Substitutions in an antibody Fv designed against a FeoC domain protein

The target is the transcriptional regulator HTH-type FeoC domain-containing protein from Enterobacterales.

Target sequence (residues cited without a prefix): MTLLELRDFVRERKKVSLQDISTAFKADPGVVAGMLEVWVQKGKIRFHQGDAAPKCGGCCGCDKRQGQYYEWL

Starting Fv (heavy chain H: and light chain L:, each numbered sequentially): VH: QITLKESGPTLVKPTQTLTLTCTVSGFSLTSFEIHWIRQPPGKALEWLGVIYSTDNKRYNAAFMSRLTITKDNSKNQVVLTMNNMDPVDTATYYCARNQVLIFGFAYWGQGTLVTVSS VL: DIQMTQSPSSLSASVGDRVTITCKASQDISGDLAWYQQKPGKAPKLLIYDASNRFTGVPDRFSGSGYGTDFTFTISSLQPEDIATYFCQQIDYLPLTFGQGTKLEIK

Predicted structure:
């Protein structure tokens, strides 16, 4: 998984969740988010926190990254 | 020392299939994408496609119906296959690679001229 | 597809002259533009990436500027060895596309 392939994946989809990217590349969401930060800093994509998943007590396996997504600018 | 070198036939007859091999050295195909680009004599460069480190591929739509890019990571080889060659496909064919964080093509093969004629 | 239009298509100048070549993209590509030098029978050489950054080993006389759709490449003091064709390239969208080139000659 390279920076260019990640950029091209986001561009092709216009908007794509962090989770969908992580699933497609079989990669840890934290690693994907770290790599995509390069493109956020270059102004090519925008990070959105989005809405969190419905609460399950705030700590019971809910991934706060579930609503996170990236938008091609 | 990073190198790329194109090899294959220099003369192909119309309707035949062209197969070119890009042999790379000094880096791993598991870490970098490889692009194929051609230049018809006296004309602008044309991007043909890319094979990513993941083996995923993207092709220029103008060539997509007859273009295949594959690779063998263990042999350091990327292979271009183009079906149904026509005299308008006469060009110098290059493989190229970007550098880390530099998305222009820092590394090119020397190129190979492929002539398509009877 | 993004069209890359260079101007002029050819240019003749004297050693020591300032040379300016422009490149226009048909849509916004931010700063994702490269400039290349190509001599006859040779592969292109990367000079400028990200519109304005010189690649390793490229002399200071070569520079680039621009953002969005309008880009400029400058040779501040032309040297005899700078006889070549110069291309811009956008790297933002697939298919990657190149300018038609500017042929530079010395008077």
């Amino acid at each position: 998984m390279t920076l260019l392939e990640l950029r091209d994946f986001v561009r092709e989809r216009k908007k794509v969740s962090l989770q969908d990217i992580s699933t497609a590349f079989k990669a840890d969401p934290g690693v994907v988010a770290g790599m995509l930060e390069v493109w956020v800093q270059k102004g090519k994509i925008r990070f959105h926190q989005g809405d969190a998943a419905p609460k399950c007590g705030g700590c019971c396996g809910c991934d706060k990254r579930q609503g996170q997504y990236y938008e091609w600018l | 020392q990073i190198t790329l070198k194109e090899s294959g036939p220099t003369l192909v007859k119309p309707t035949q299939t062209l197969t070119l091999t890009c042999t790379v050295s000094g880096f791993s195909l598991t870490s970098f994408e490889i692009h194929w680009i051609r230049q018809p004599p006296g004309k602008a460069l044309e991007w043909l496609g890319v094979i990513y480190s993941t083996d995923n591929k993207r092709y220029n739509a103008a060539f997509m119906s007859r273009l295949t890019i594959t690779k063998d990571n263990s042999k350091n080889q990327v292979v271009l296959t183009m079906n149904n060659m026509d005299p308008v496909d006469t060009a110098t064919y290059y493989c190229a690679r970007n550098q880390v964080l530099i998305f222009g093509f820092a590394y090119w093969g020397q190129g190979t001229l492929v002539t398509v004629s009877s | 597809d993004i069209q890359m239009t260079q101007s002029p298509s050819s240019l003749s100048a004297s050693v020591g002259d300032r040379v300016t070549i422009t490149c226009k993209a048909s849509q916004d590509i931010s700063g994702d533009l490269a400039w290349y030098q190509q001599k006859p029978g040779k592969a292109p050489k990367l000079l400028i990436y990200d519109a304005s950054n010189r690649f390793t080993g490229v002399p200071d006389r070569f520079s680039g500027s621009g953002y969005g759709t309008d880009f400029t490449f400058t040779i501040s003091s032309l040297q005899p060895e700078d006889i070549a064709t110069y291309f811009c390239q956008q790297i933002d969208y697939l298919p990657l596309t190149f300018g038609q080139g500017t042929k530079l000659e010395i008077k």

All structures and effects described here come from computational prediction, with no laboratory measurement.

In trial 1, predicted binding after substitution of L:Ser30 to Asp is worse than that of the parent sequence, meaning the best design so far. This CDR-L1 serine hydrogen bonds to Lys44 of the target. Aspartate might seem a natural partner for lysine, but the variant cannot be placed reliably on the target. One possibility is that another carboxylate is unwelcome where L:Asp32 and L:Asp92 already pair with Lys44.

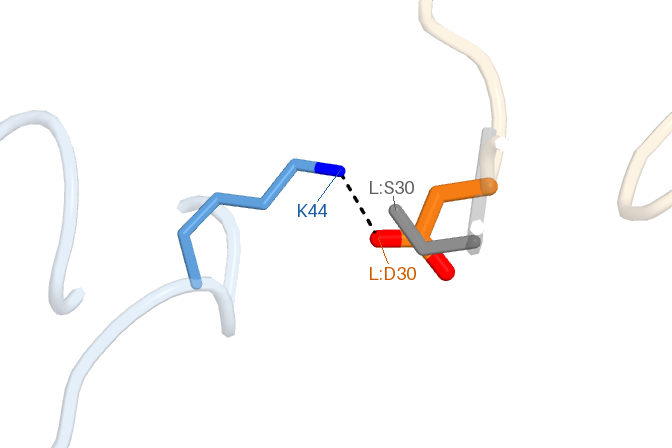
L:Ser30 to Asp beside target Lys44, with the old side chain in gray, the new one in orange and target residues in blue. Only one of the repeated predictions is pictured each time, with dashes for its possible hydrogen bonds; the discussion ignores those that don't recur across predictions.

In trial 2, the H:Ser53 to Thr variant is predicted to bind about as well as the parent sequence. The serine, in CDR-H2, only grazes Met1 and Thr2, whereas threonine hydrogen bonds to the Met1 backbone and rests against Thr2. These added contacts bring no clear benefit, and serine is retained.

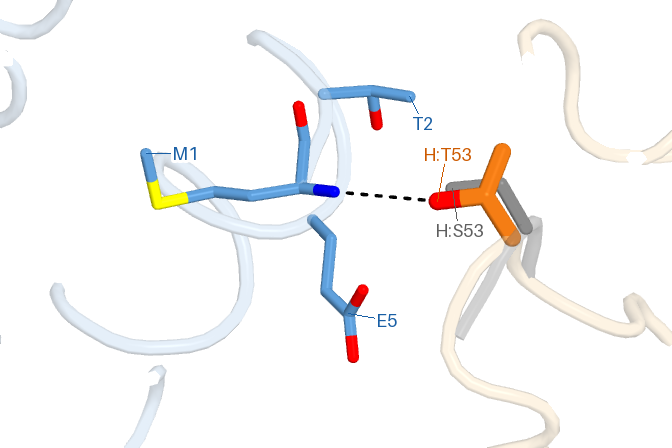
H:Ser53 to Thr, with target Met1, Thr2 and Glu5.

In trial 3, H:Ser53 to Tyr greatly weakens predicted binding. The light contact with Met1 and Thr2 gives way to a complex with no dependable geometry. Since threonine was tolerated, the aromatic ring is probably too large for the space beside the target's N terminus.

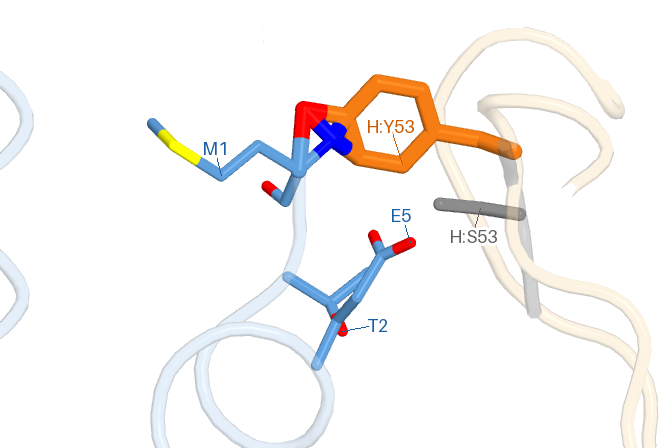
H:Ser53 to Tyr, with target Met1, Thr2 and Glu5.

In trial 4, the variant combining H:Tyr52 to Arg with L:Asp92 to Ile is computed to perform far worse than the parent sequence. H:Tyr52 in CDR-H2 lies against Glu5 and hydrogen bonds to Asp8, while L:Asp92 in CDR-L3 forms a salt bridge with Lys44 and a backbone hydrogen bond to Arg11. The variant's placement is uncertain. Losing either the ring or the charge pair could be responsible, and this trial does not separate them.

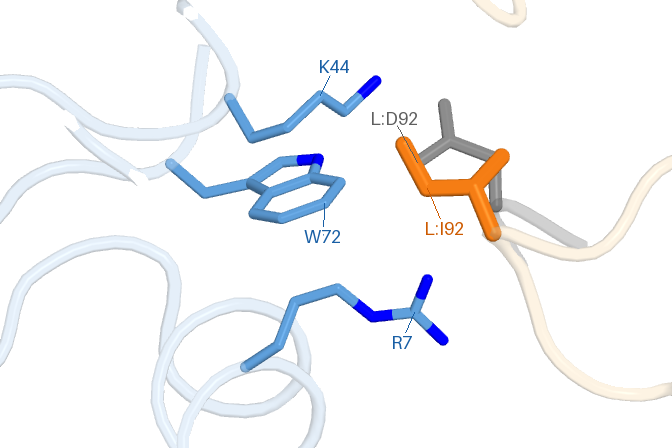
L:Asp92 to Ile, overlaid on the parent pose, with target Arg7, Lys44 and Trp72.

In trial 5, modelled binding after H:Tyr52 to Asn is far worse than that of the parent sequence. Again no reliable pose emerges. Asparagine can donate a hydrogen bond, but it probably lacks the reach to engage Asp8 and the broad face that tyrosine presents to Glu5.

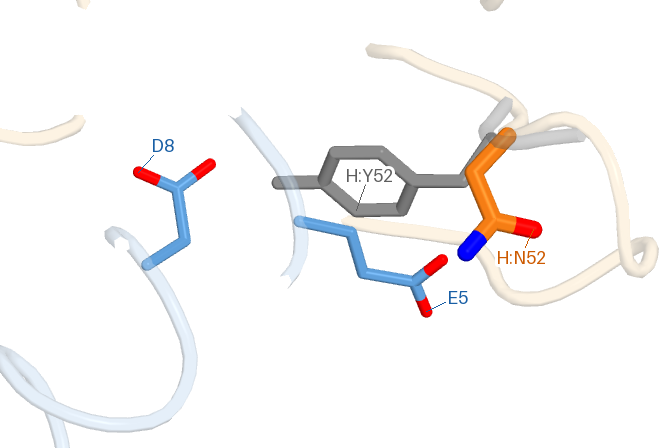
H:Tyr52 to Asn, overlaid on the parent pose, with target Glu5 and Asp8.

In trial 6, the L:Tyr93 to Gly variant is predicted to be a stronger binder than the parent sequence. The CDR-L3 tyrosine packs against Arg11 and Trp72, while glycine only brushes Arg7 and Arg11. However, the adjacent L:Asp92 gains a salt bridge with Arg11. Removing the ring may give that pair the room or backbone freedom to meet, outweighing the lost packing. This variant becomes the parent sequence.

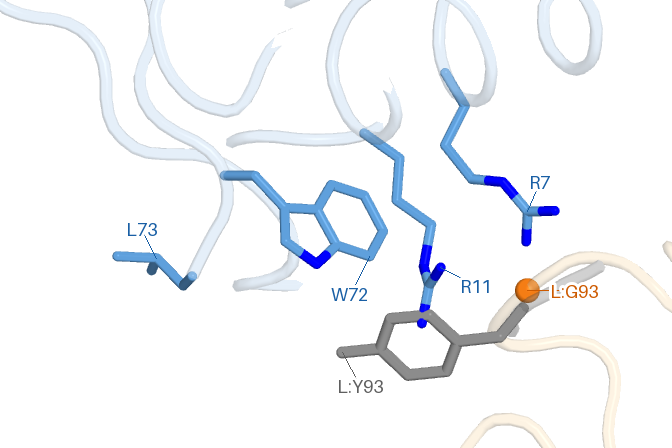
L:Tyr93 to Gly, with target Arg7, Arg11, Trp72 and Leu73.

In trial 7, H:Ser53 to Thr, now on the L:Gly93 background, weakens predicted binding. Threonine again turns a glancing contact with Thr2 into closer packing, but this time makes no hydrogen bond to Met1. That difference may explain why a previously neutral substitution now carries a cost, and serine stays.

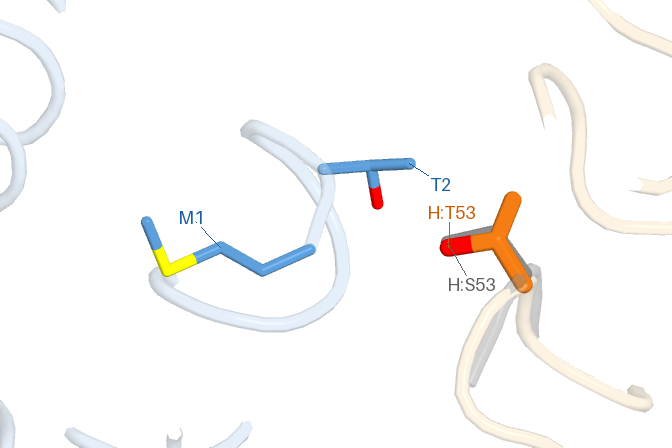
H:Ser53 to Thr, with target Met1 and Thr2.

In trial 8, the variant carrying H:Ser31 to Leu and L:Ser30 to Asp is expected to perform far worse against the target than the parent sequence. Beforehand, H:Ser31 in CDR-H1 is in marginal contact with Thr2 and L:Ser30 hydrogen bonds to Lys44. Afterward, the pose is too uncertain to assign contacts. The light chain substitution was already unfavorable alone, and leucine may add to the penalty, although it is not tested separately.

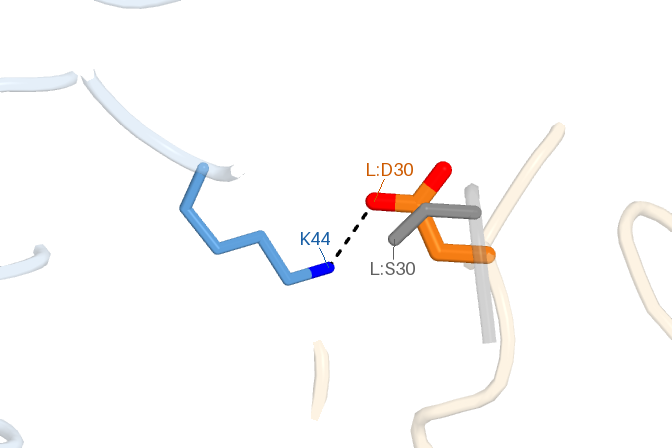
L:Ser30 to Asp, with target Lys44.

In trial 9, predicted binding after H:Phe32 to Ala together with H:Ile34 to Val is better than that of the parent sequence. Neither original CDR-H1 residue touches the target consistently. The new alanine just reaches Thr2, and the valine still makes no lasting contact, but H:Leu101 in CDR-H3 now packs against Leu3. Smaller side chains in CDR-H1 may let the neighboring loop settle onto the target. Neither substitution can be credited alone, and both are carried forward.

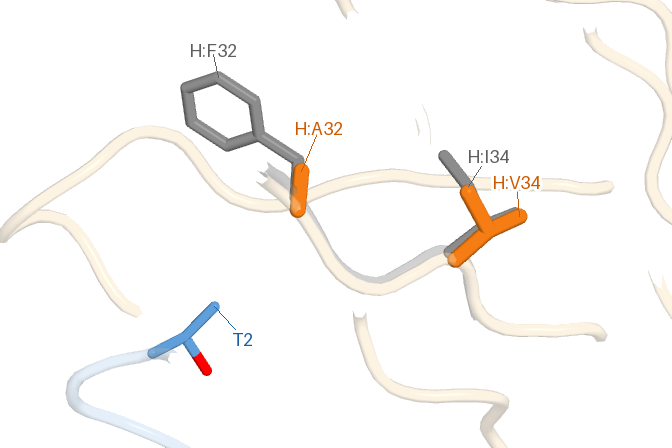
H:Phe32 to Ala and H:Ile34 to Val, with target Thr2.

In trial 10, the H:Phe103 to Pro variant is modelled as a stronger binder than the parent sequence. This CDR-H3 phenylalanine sits against Leu3, Leu4 and Trp39, whereas proline only skims Leu3, Trp39 and Lys42. Elsewhere, H:Ser31 gains a main-chain hydrogen bond with the Met1 backbone, and H:Thr54 loses its hydrogen bond to Glu5. H:Glu33 shifts its packing from Thr2 and Leu4 to Glu5, bringing like charges close. These mixed changes do not readily explain the gain, although proline may restrict the loop to a shape that seats the heavy chain better. The substitution joins the parent sequence.

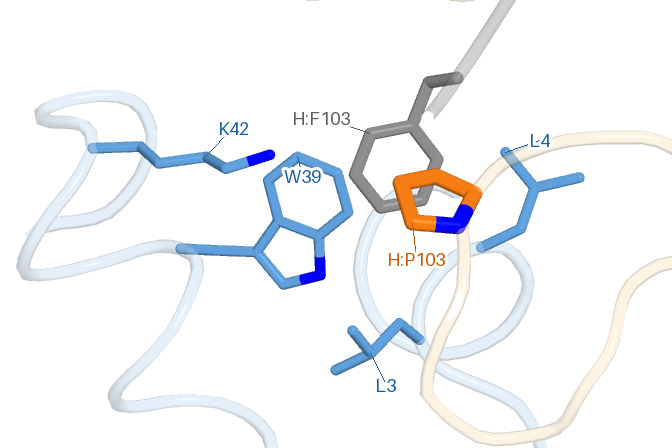
H:Phe103 to Pro, with target Leu3, Leu4, Trp39 and Lys42.

In trial 11, H:Ala32 to Ser has essentially no effect on predicted binding. Both residues make only faint contact with Met1, Thr2 and Glu5, so the hydroxyl appears to add nothing. A hydrogen bond from H:Asn56 to Glu12 disappears without evident cost, suggesting that it contributes little. Alanine is retained.

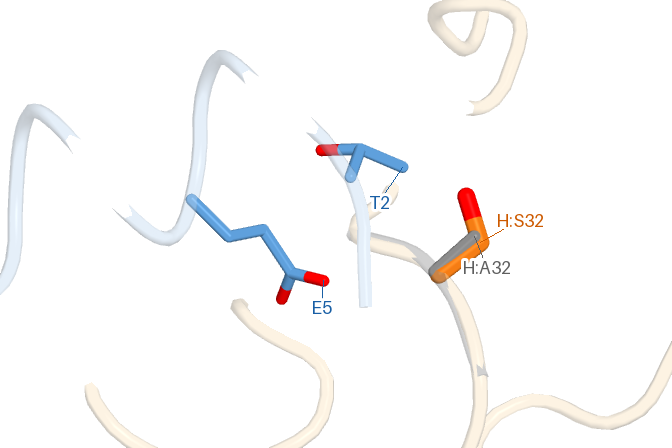
H:Ala32 to Ser, with target Thr2 and Glu5.

In trial 12, the H:Ser53 to Gly variant is predicted to perform far worse than the parent sequence. By this stage the serine hydrogen bonds to Glu5 through both its backbone and its hydroxyl, and glycine preserves only the backbone interaction. H:Thr54 gains a backbone hydrogen bond to Glu5, and H:Glu33 moves its packing from Glu5 back to Thr2. The penalty probably reflects loss of a hydroxyl well suited to the carboxylate, perhaps compounded by a more flexible loop.

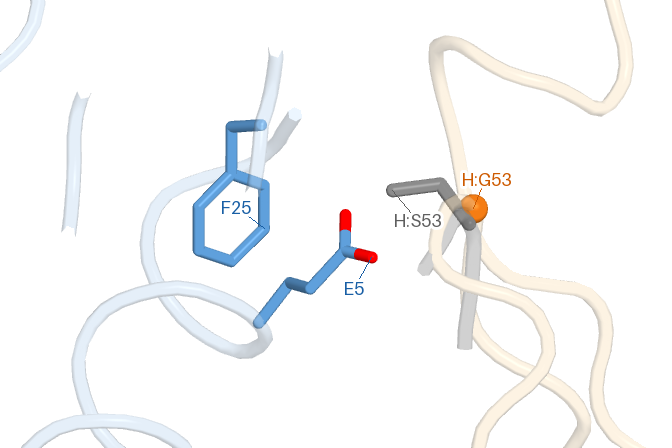
H:Ser53 to Gly, with target Glu5 and Phe25.

In trial 13, computed binding after H:Arg97 to Tyr is far worse than that of the parent sequence. Arginine, at the base of CDR-H3, scarcely reaches Thr2, and tyrosine makes no persistent target contact. H:Pro103 gains packing against Leu4, while H:Asn56 loses its bond to Glu12. The contacts do not account for so large a drop. Arginine at this position often supports the CDR-H3 conformation in antibodies, and it may do so here.

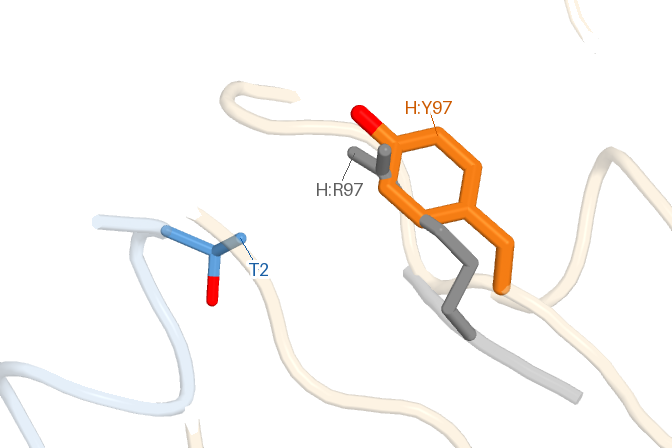
H:Arg97 to Tyr, with target Thr2.

In trial 14, the H:His35 to Ile variant is expected to be a weaker binder than the parent sequence. The CDR-H1 histidine lightly touches Leu4, a contact that isoleucine does not maintain. H:Pro103 and H:Phe105 close onto Leu4, H:Glu33 packs against Thr2, and the bond between H:Asn56 and Glu12 is lost. Because the added packing does not compensate, histidine may matter mainly for shaping the floor of the binding site.

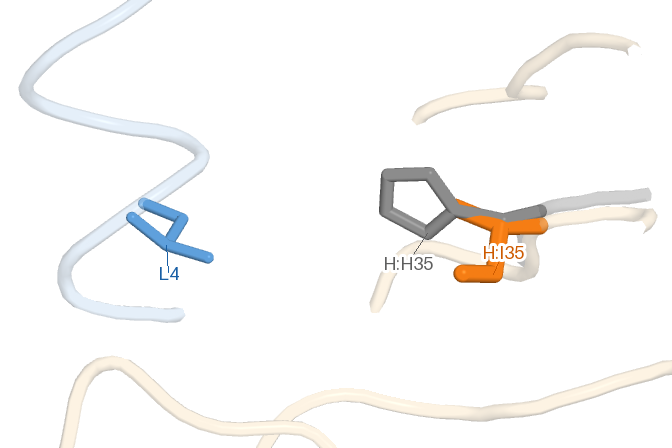
H:His35 to Ile, with target Leu4.

In trial 15, H:Tyr52 to His combined with H:Val100 to Tyr greatly weakens predicted binding. Histidine makes only slight contact with Glu5 and Asp8, giving up the tyrosine's packing against both and its hydrogen bond to Asp8. In CDR-H3, H:Tyr100 keeps the valine's main-chain hydrogen bond with Leu3 and adds packing against Thr2. H:Asn56 again loses Glu12. Given trial 5, position 52 is the likelier cause, although the substitutions are not separated here.

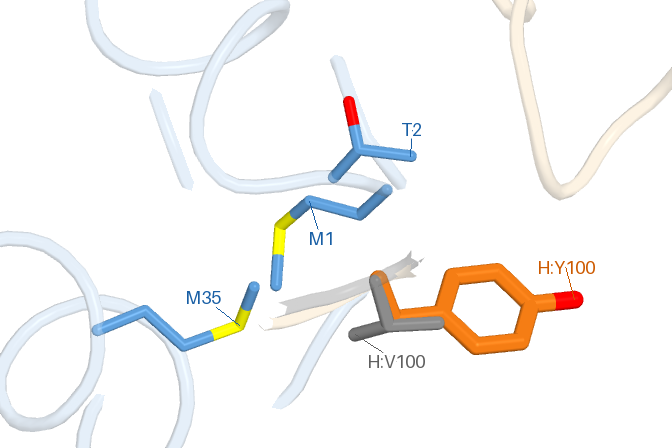
H:Val100 to Tyr, with target Met1, Thr2 and Met35.

The best design overall is that of trial 10, which carries L:Tyr93 to Gly, H:Phe32 to Ala, H:Ile34 to Val and H:Phe103 to Pro. It is predicted to bind far better than the starting Fv, and its interface is modelled with confidence.

Final Fv: VH: QITLKESGPTLVKPTQTLTLTCTVSGFSLTSAEVHWIRQPPGKALEWLGVIYSTDNKRYNAAFMSRLTITKDNSKNQVVLTMNNMDPVDTATYYCARNQVLIPGFAYWGQGTLVTVSS VL: DIQMTQSPSSLSASVGDRVTITCKASQDISGDLAWYQQKPGKAPKLLIYDASNRFTGVPDRFSGSGYGTDFTFTISSLQPEDIATYFCQQIDGLPLTFGQGTKLEIK

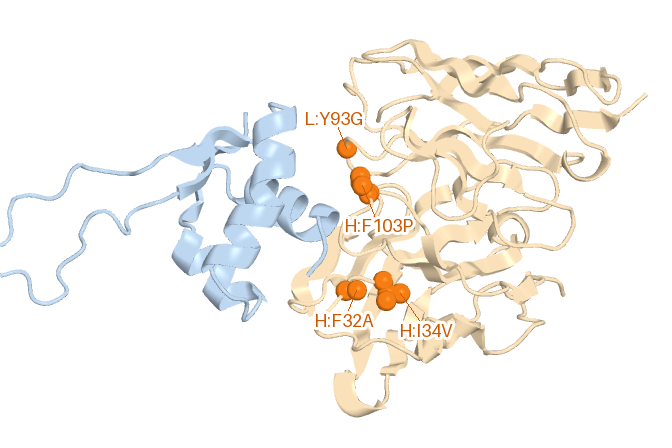
The final complex, with the target in pale blue, the binder in pale orange and side chains that differ from the start as orange spheres.

The predictions favor a binder that meets the target's acidic helix face with CDR-H2. This calls for a long, hydrogen-bonding aromatic at H:Tyr52 against Glu5 and Asp8, a small hydroxyl at H:Ser53 for Glu5, and a positive charge at H:Arg58 for Glu12. The light chain answers the basic residues, with carboxylates at L:Asp32, L:Asp50 and L:Asp92 around Lys42 and Lys44, a neutral hydroxyl at L:Ser30, and backbone hydrogen bonds from L:Ile91 to Arg7 and L:Asp92 to Arg11. H:Ser31, H:Glu33 and H:Val100 hold the target's N terminus through hydrogen bonds, while H:Thr54, H:Asn98 and H:Leu101 cover Phe25, Leu4 and Met35, respectively. Many of these roles rest on modelled contacts alone.

The predictions also favor compact residues at L:93, at H:103 and, as a pair, at H:32 and H:34, even where aromatic packing is sacrificed. They disfavor an acid at L:30, replacing H:Tyr52, and enlarging or removing the H:Ser53 side chain. They likewise favor keeping H:His35 and H:Arg97, which appear to matter despite hardly contacting the target.